Designing a minibinder for NrdH-redoxin

The target is NrdH-redoxin from Verrucomicrobiota: MNNPILYVKQGCPWCIDALAYFKQKKVDLEVVDVRTDPARMKELQEISGQSMTPTLKHGDFLVKDFDLDEFELALSKNPQAAKELGLL

The starting binder is: SLEGALKKKALRQLLMPLIDKIWDGSKSKKEAMREILALTRMFKAIPASDDEGMKEMEAMILRMMQ

Backbone model:
Amino acid sequence: MNNPILYVKQGCPWCIDALAYFKQKKVDLEVVDVRTDPARMKELQEISGQSMTPTLKHGDFLVKDFDLDEFELALSKNPQAAKELGLL
Amino acid sequence: SLEGALKKKALRQLLMPLIDKIWDGSKSKKEAMREILALTRMFKAIPASDDEGMKEMEAMILRMMQ
Repeated sequence: MNNPILYVKQGCPWCIDALAYFKQKKVDLEVVDVRTDPARMKELQEISGQSMTPTLKHGDFLVKDFDLDEFELALSKNPQAAKELGLL
Repeated sequence: SLEGALKKKALRQLLMPLIDKIWDGSKSKKEAMREILALTRMFKAIPASDDEGMKEMEAMILRMMQ
């Protein structure tokens, strides 16, 4: 099992844009708000080395601290992840 | 452009800690927003070949003020 995970922070405008993007694209993912869950913040720090959001993890595909332009560039470099996310 | 993308990224990295301080209570929203607007104004003044990313950032910041 490896549902993609989107780590977000309440009040983060880049997270608001990311959530709208994934909703519009109908990507099925788990949304984790790291402001309200210290264990999941620690998880984010362990996988990314940072506390920055939004961050997307899907298996080995990790996009840290992104805006949508950066996310789409990362996606273009990993067609397999794009296919698995349903974004091809 | 690369120049515009780097400018946008640099500003985001400065703004996010200020937003975090609103949420953890170490800065009032009024104080943090004043600093956010000042930083945004400073970055807008930096010459660049395009300012589309800065217009996006300004719109985003105005929505946060609401």

Every structure and every effect on binding described here comes from computation rather than experiment.

What does I19W, in the binder's first helix, do to the starting design?

Result: It is predicted to weaken binding. I19 rests against target P13 and W14, and tryptophan reaches the same pair without finding new partners. Binder R12 meanwhile loses its salt bridge to target D67 and gains a hydrogen bond to the backbone of F66. The larger ring may nudge the helix out of place. The starting design remains the parent, the best so far, on which the next design is built.

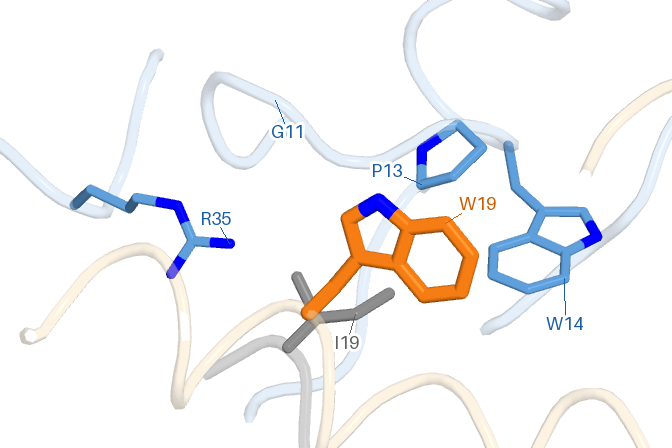
I19W beside target G11, P13, W14 and R35, with the old side chain in gray, the new one in orange and target residues in blue. Only one of the repeated predictions is pictured each time, with dashes for its possible hydrogen bonds; a bond that most other predictions lack is treated as absent in the text.

How does the binder respond to R12L+L15F in helix 1, together with M60T in helix 3?

Result: Predicted binding is far weaker, and the mutations are dropped. In the parent, R12 forms salt bridges with target D65, D67 and E70, hydrogen-bonds to the D65 backbone and lies against W14 and F66. Binder L15 touches target W14, and M60 touches P13 and W14. The variant cannot be placed reliably on the target, so its contacts are unknown. Leucine cannot pair with an acidic patch, which makes R12L a suspect, but any of the three could contribute.

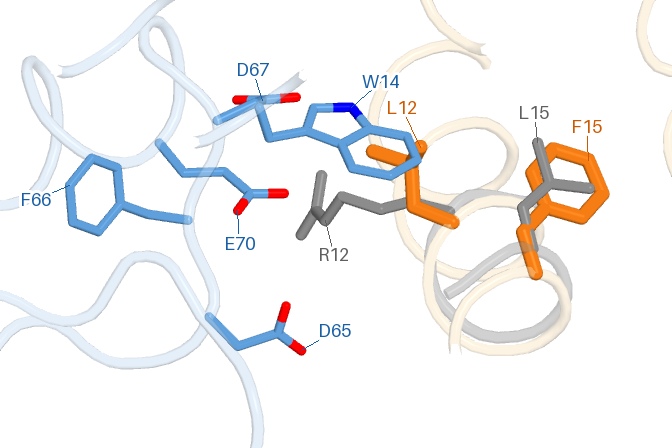
R12L and L15F superimposed on the parent's pose, with target W14, D65, F66, D67 and E70.

What happens with R12M+W23Y+M60F?

Result: This combination is predicted to weaken binding greatly, so the parent stays. No dependable bound structure emerges. Methionine is long and flexible like arginine but lacks its charge. Binder W23, which lies against target Q10, G11 and R35, and M60 both change too, so the loss cannot be pinned on position 12 from this design alone.

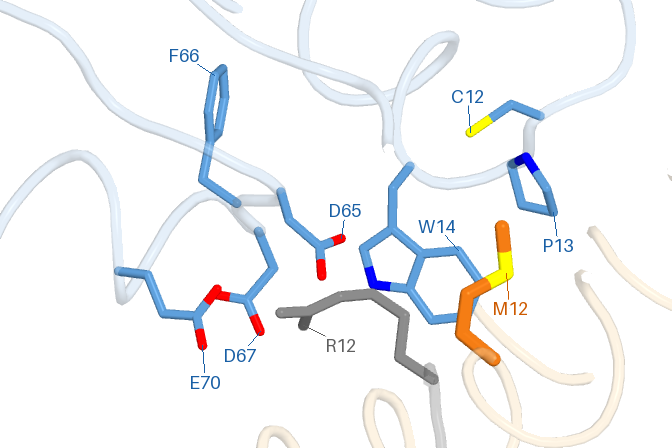
R12M with target C12, P13, W14, D65, F66, D67 and E70.

What is the effect of R12A by itself?

Result: A large loss of binding is predicted, and the arginine is retained. Again the model finds no convincing way to dock the binder. Alanine suits a helix well, so the likely cause is the missing side chain, which engaged three target acids and two aromatic rings. Losing R12 could be enough to account for the two preceding results.

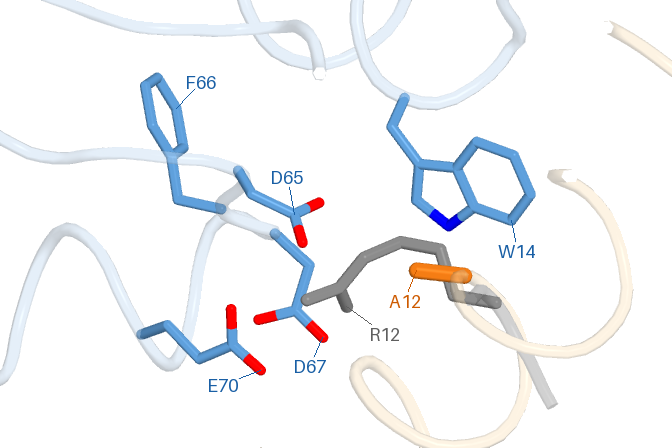
R12A superimposed on the parent's pose, with target W14, D65, F66, D67 and E70.

How does D20V, farther along helix 1, compare with the parent?

Result: The mutation is predicted to weaken binding severely and is set aside. Binder D20 forms salt bridges with target K9 and R35, both in loops. Valine can make neither, and the variant's placement is too uncertain to interpret. The helix appears to need a second charged anchor, opposite in sign to R12.

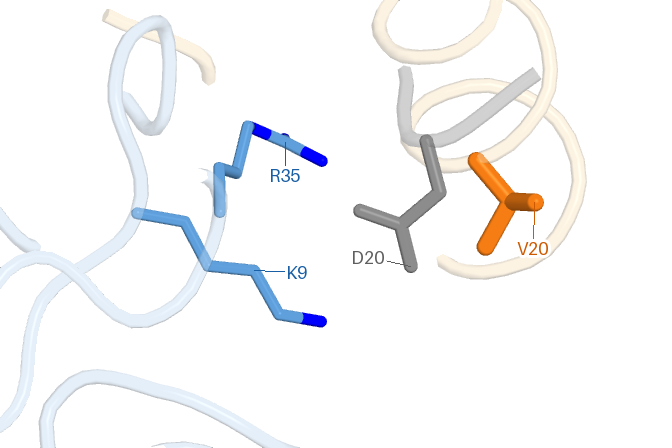
D20V superimposed on the parent's pose, with target K9 and R35.

What follows from M16Q+W23Y in helix 1, with L37N in helix 2?

Result: Together they are predicted to strengthen binding, and this design becomes the parent. M16 lay against target C12, W14 and M52. Glutamine keeps the last two and adds hydrogen bonds to D65 and the backbone of T53. Binder Y23 covers target Q10, G11 and R35 as tryptophan did, and position 37 has no lasting contact either way. Elsewhere, binder Q13 settles against target M52, and binder K9 loses its salt bridge to E70. An amide that satisfies nearby polar groups is a plausible source of the gain, although no design isolates M16Q.

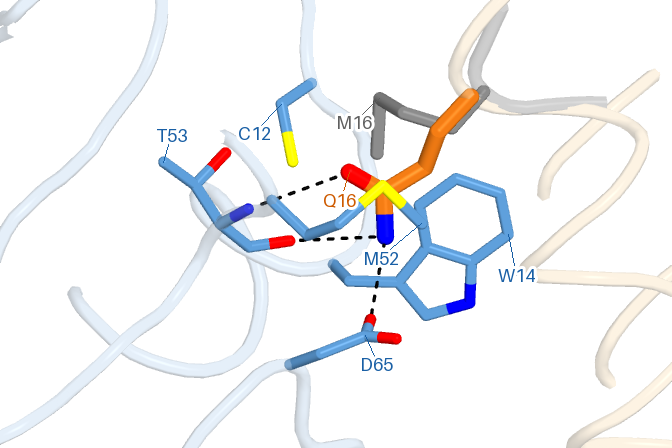
M16Q with target C12, W14, M52, T53 and D65.

What comes of K21R+Y23W in helix 1, combined with E35I in helix 2?

Result: Predicted binding is about the same, and the parent is unchanged. Binder positions 21 and 35 have no consistent target partner before or after, and W23 meets the same three residues as Y23. Binder K9 gains salt bridges to target D65 and E70 and a hydrogen bond to the D65 backbone. However, binder K8 loses its bridges to D67 and D69, and Q16 leaves W14. These shifts may cancel, and either aromatic seems acceptable at position 23.

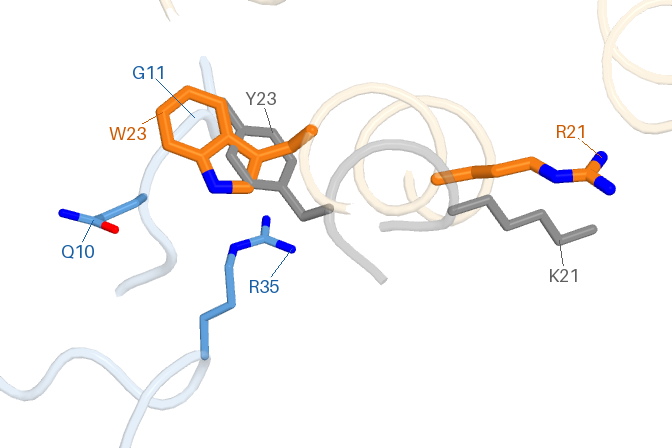
Y23W and K21R with target Q10, G11 and R35.

What does D24E do at the end of helix 1?

Result: It is predicted to strengthen binding and is carried into the new parent. D24 had no regular contact with the target, whereas E24 forms a salt bridge with R35. One extra methylene apparently brings the same charge within reach. Farther back, binder K9 engages target E70 and the D65 backbone, K8 gives up its bridges to D67 and D69, and R12 loses contact with F66.

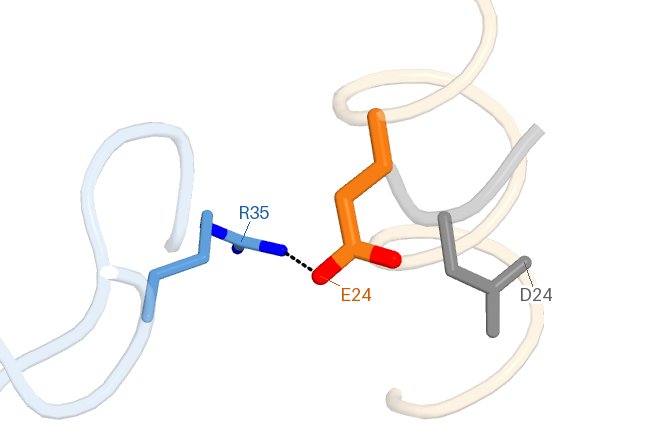
D24E with target R35.

How does M57F in helix 3 fare?

Result: Binding is predicted to be essentially unchanged, and the mutation is not adopted. M57 touched target W14 in the starting design, but in this parent it has no persistent contact, and phenylalanine makes none either. A larger hydrophobic group seems to offer little where it does not reach the target.

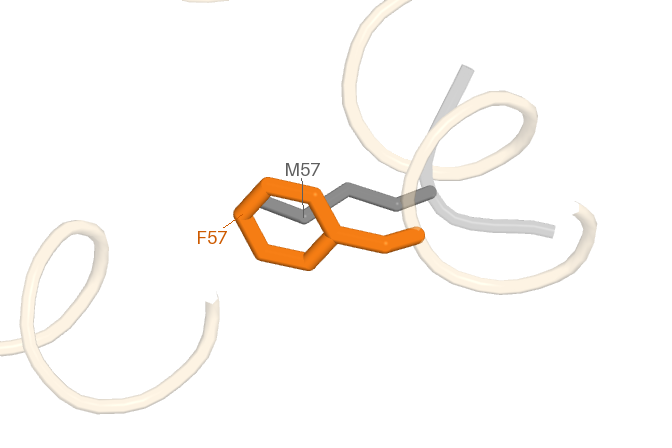
M57F, with no target residue close enough to be drawn.

What happens when R12K is joined by T40G+F43Q in helix 2?

Result: The three are predicted to weaken binding and are discarded. Lysine keeps the contact with target W14 and the salt bridge to D65, but loses D67, E70 and the backbone hydrogen bond. Its single amino group probably cannot serve as many partners as arginine's broad guanidinium. Binder G40 scarcely reaches target P13, which threonine rested on, while Q43 stays against W14 and adds a hydrogen bond to it. Binder Q16 gains a bond to the target T53 backbone, and Q13 leaves M52. The loss may be shared among the mutations.

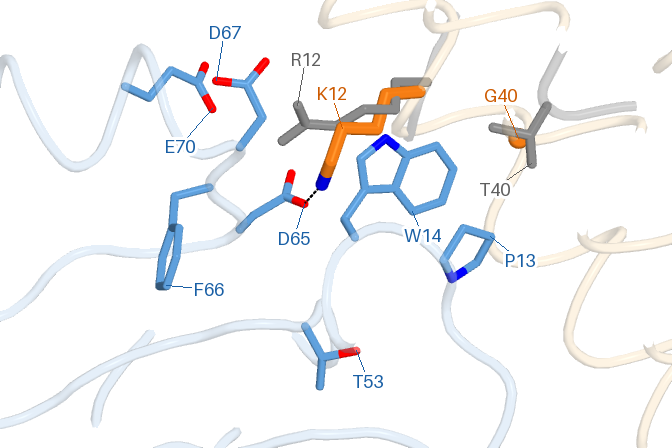
R12K and T40G with target P13, W14, T53, D65, F66, D67 and E70.

What is the effect of Y23L?

Result: Modelled binding weakens sharply, so tyrosine stays. In the parent, Y23 hydrogen-bonds to target Q10 and lies across Q10, G11 and R35. Leucine touches only G11, and binder E24 also loses its salt bridge to R35. Since tryptophan was tolerated here, the broad ring probably matters more than the hydroxyl. It may both cover the loop and hold target R35 where E24 can reach it.

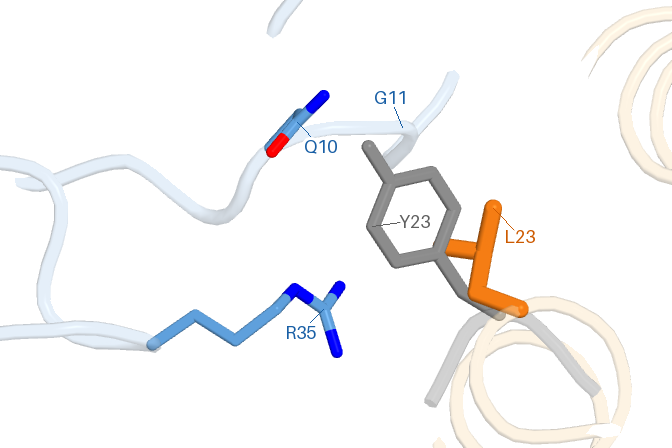
Y23L with target Q10, G11 and R35.

How does the binder take Q13N in helix 1, along with M33F+F43W in helix 2?

Result: Weaker binding is predicted, and none of these is kept. Q13 rests on target M52 and hydrogen-bonds to D65, while the shorter asparagine only grazes them. Binder F33 still meets target G11, W43 still meets W14, and Q16 regains contact with W14. The lost reach at position 13 is the most visible explanation, though the two bulkier side chains could also play a part.

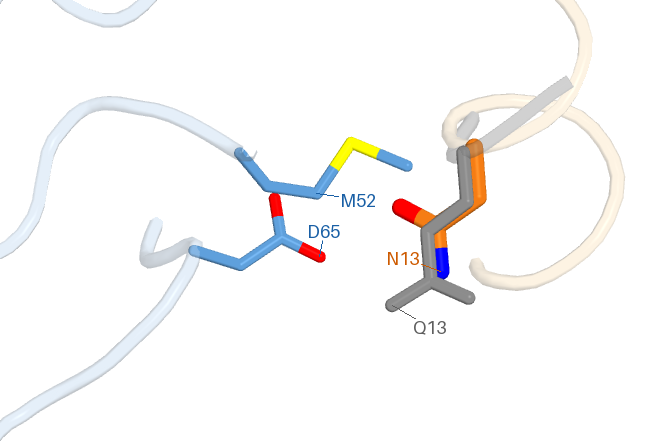
Q13N with target M52 and D65.

What results from I19M+D20G+E24R, all in helix 1?

Result: This set is predicted to weaken binding by a wide margin and is dropped. Binder M19 still lies on target P13 and W14, but G20 forfeits the salt bridges to target K9 and R35. R24 then puts a positive charge beside R35, where glutamate had paired with it. Binder Q16 gains a hydrogen bond to the target T53 backbone, and binder K9 no longer packs against E70. Removing both acids is the likely cause, in keeping with D20V, and glycine may also loosen the helix.

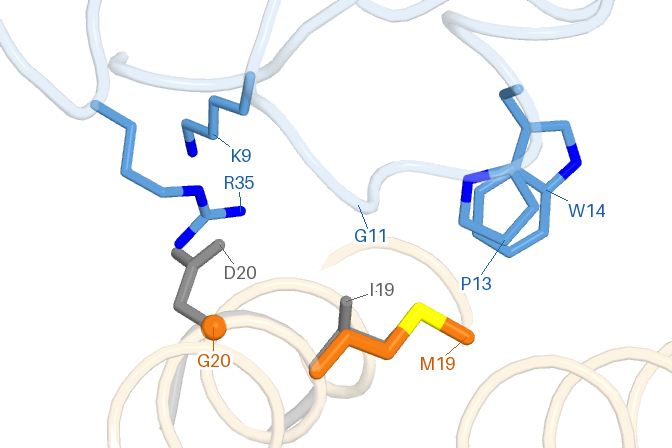
I19M and D20G with target K9, G11, P13, W14 and R35.

What does R12W do to the parent?

Result: The prediction is for much weaker binding, and R12 stays. The variant has no trustworthy bound arrangement. Tryptophan might in principle stack against target W14, but it cannot replace the salt bridges to D65, D67 and E70. Small, aliphatic and aromatic replacements have all appeared in much poorer designs, suggesting that size cannot substitute for charge here.

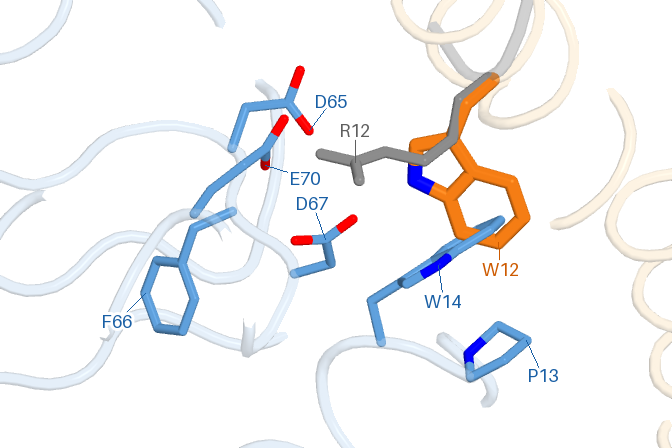
R12W superimposed on the parent's pose, with target P13, W14, D65, F66, D67 and E70.

How does E24Y compare?

Result: It is predicted to weaken binding, so glutamate is retained. Tyrosine rests against target R35, but the salt bridge is gone. Aromatic rings can interact favorably with arginine, yet an acid long enough to reach it appears the better partner at this position.

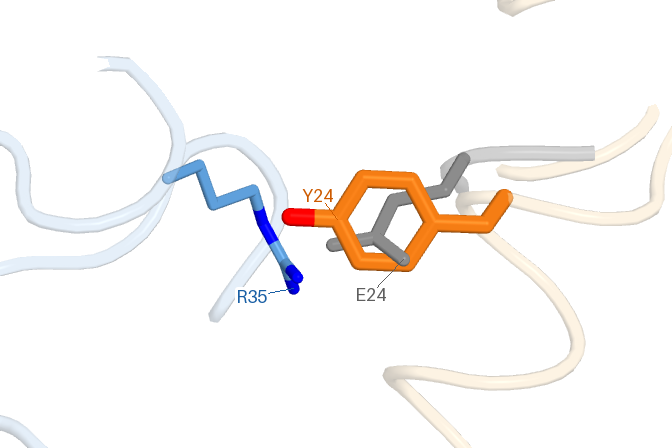
E24Y with target R35.

What happens with P17K, in the middle of helix 1?

Result: The mutation is predicted to strengthen binding, and this design takes over as parent. Neither proline nor lysine holds a steady contact with the target, so direct contacts do not explain the gain. Binder Q16 and T40 both come to rest on target W14, while binder K9 stops packing against E70. Proline lacks a backbone NH and tends to kink a helix, so replacing it may let the interface seat better.

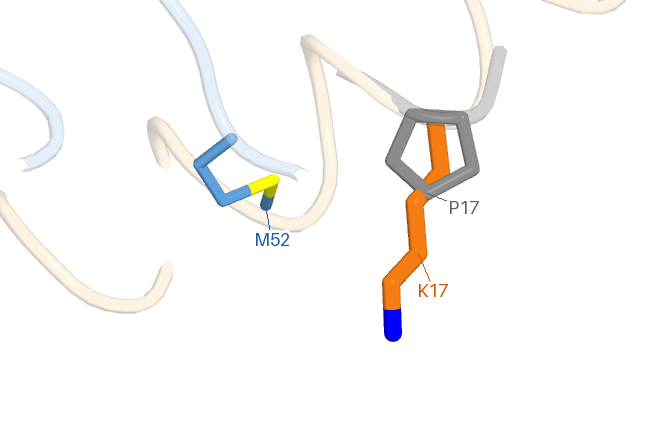
P17K with target M52.

What is the effect of T40D in helix 2?

Result: Little change in binding is predicted, and threonine stays. T40 touches target P13 and W14, whereas aspartate keeps only P13. Binder Q16 gains hydrogen bonds to target K9 and T53, and binder K17 meets M52. These additions may offset the lost contact.

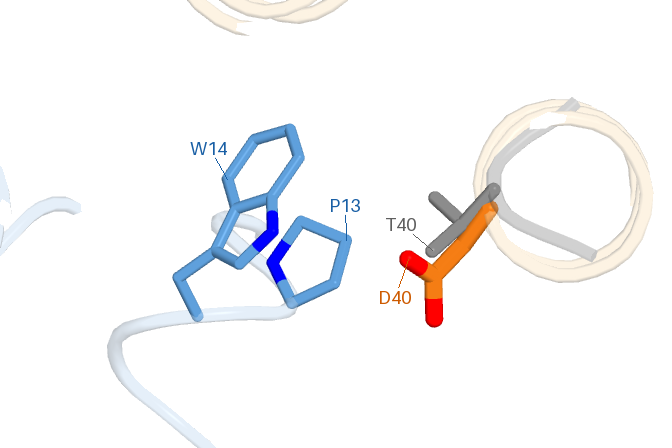
T40D with target P13 and W14.

The best design overall carries M16Q+P17K+W23Y+D24E+L37N. It is predicted to bind far more strongly than the starting design, with a confidently modelled interface.

Its sequence is: SLEGALKKKALRQLLQKLIDKIYEGSKSKKEAMREINALTRMFKAIPASDDEGMKEMEAMILRMMQ

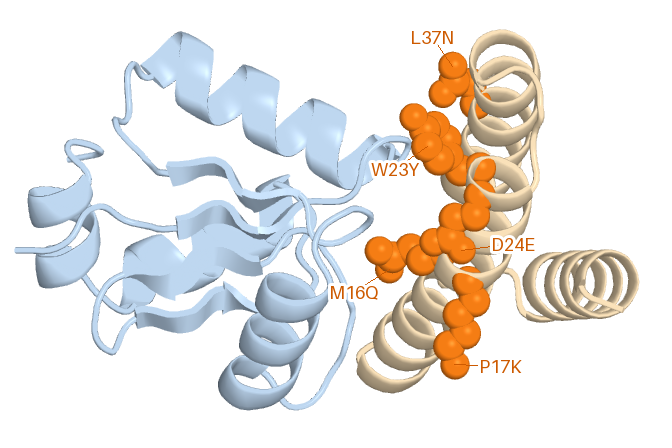
The whole final complex, with the target in pale blue, the binder in pale orange and the side chains that differ from the start as orange spheres.

For this target, the predictions favor a helix with oppositely charged anchors. Binder position 12 needs arginine to engage target D65, D67 and E70, supported by binder K9. Position 20 needs an acid facing target K9 and R35, and position 24 does best with glutamate, which reaches R35. Between those acids, position 23 wants a broad aromatic ring, tyrosine or tryptophan, over target Q10, G11 and R35.

In the middle, the favored design surrounds target P13 and W14 with binder L15, I19, I36, T40 and F43. Helix 2 also contributes M33 against target G11 and K44 paired with target D17. Glutamines at binder positions 13 and 16 lie against target M52 and hydrogen-bond to D65 and the T53 backbone respectively, although neither was tested alone. The predictions argue against removing either anchor's charge, putting a positive charge beside target R35, using leucine at position 23, enlarging I19 to tryptophan, or leaving proline at position 17.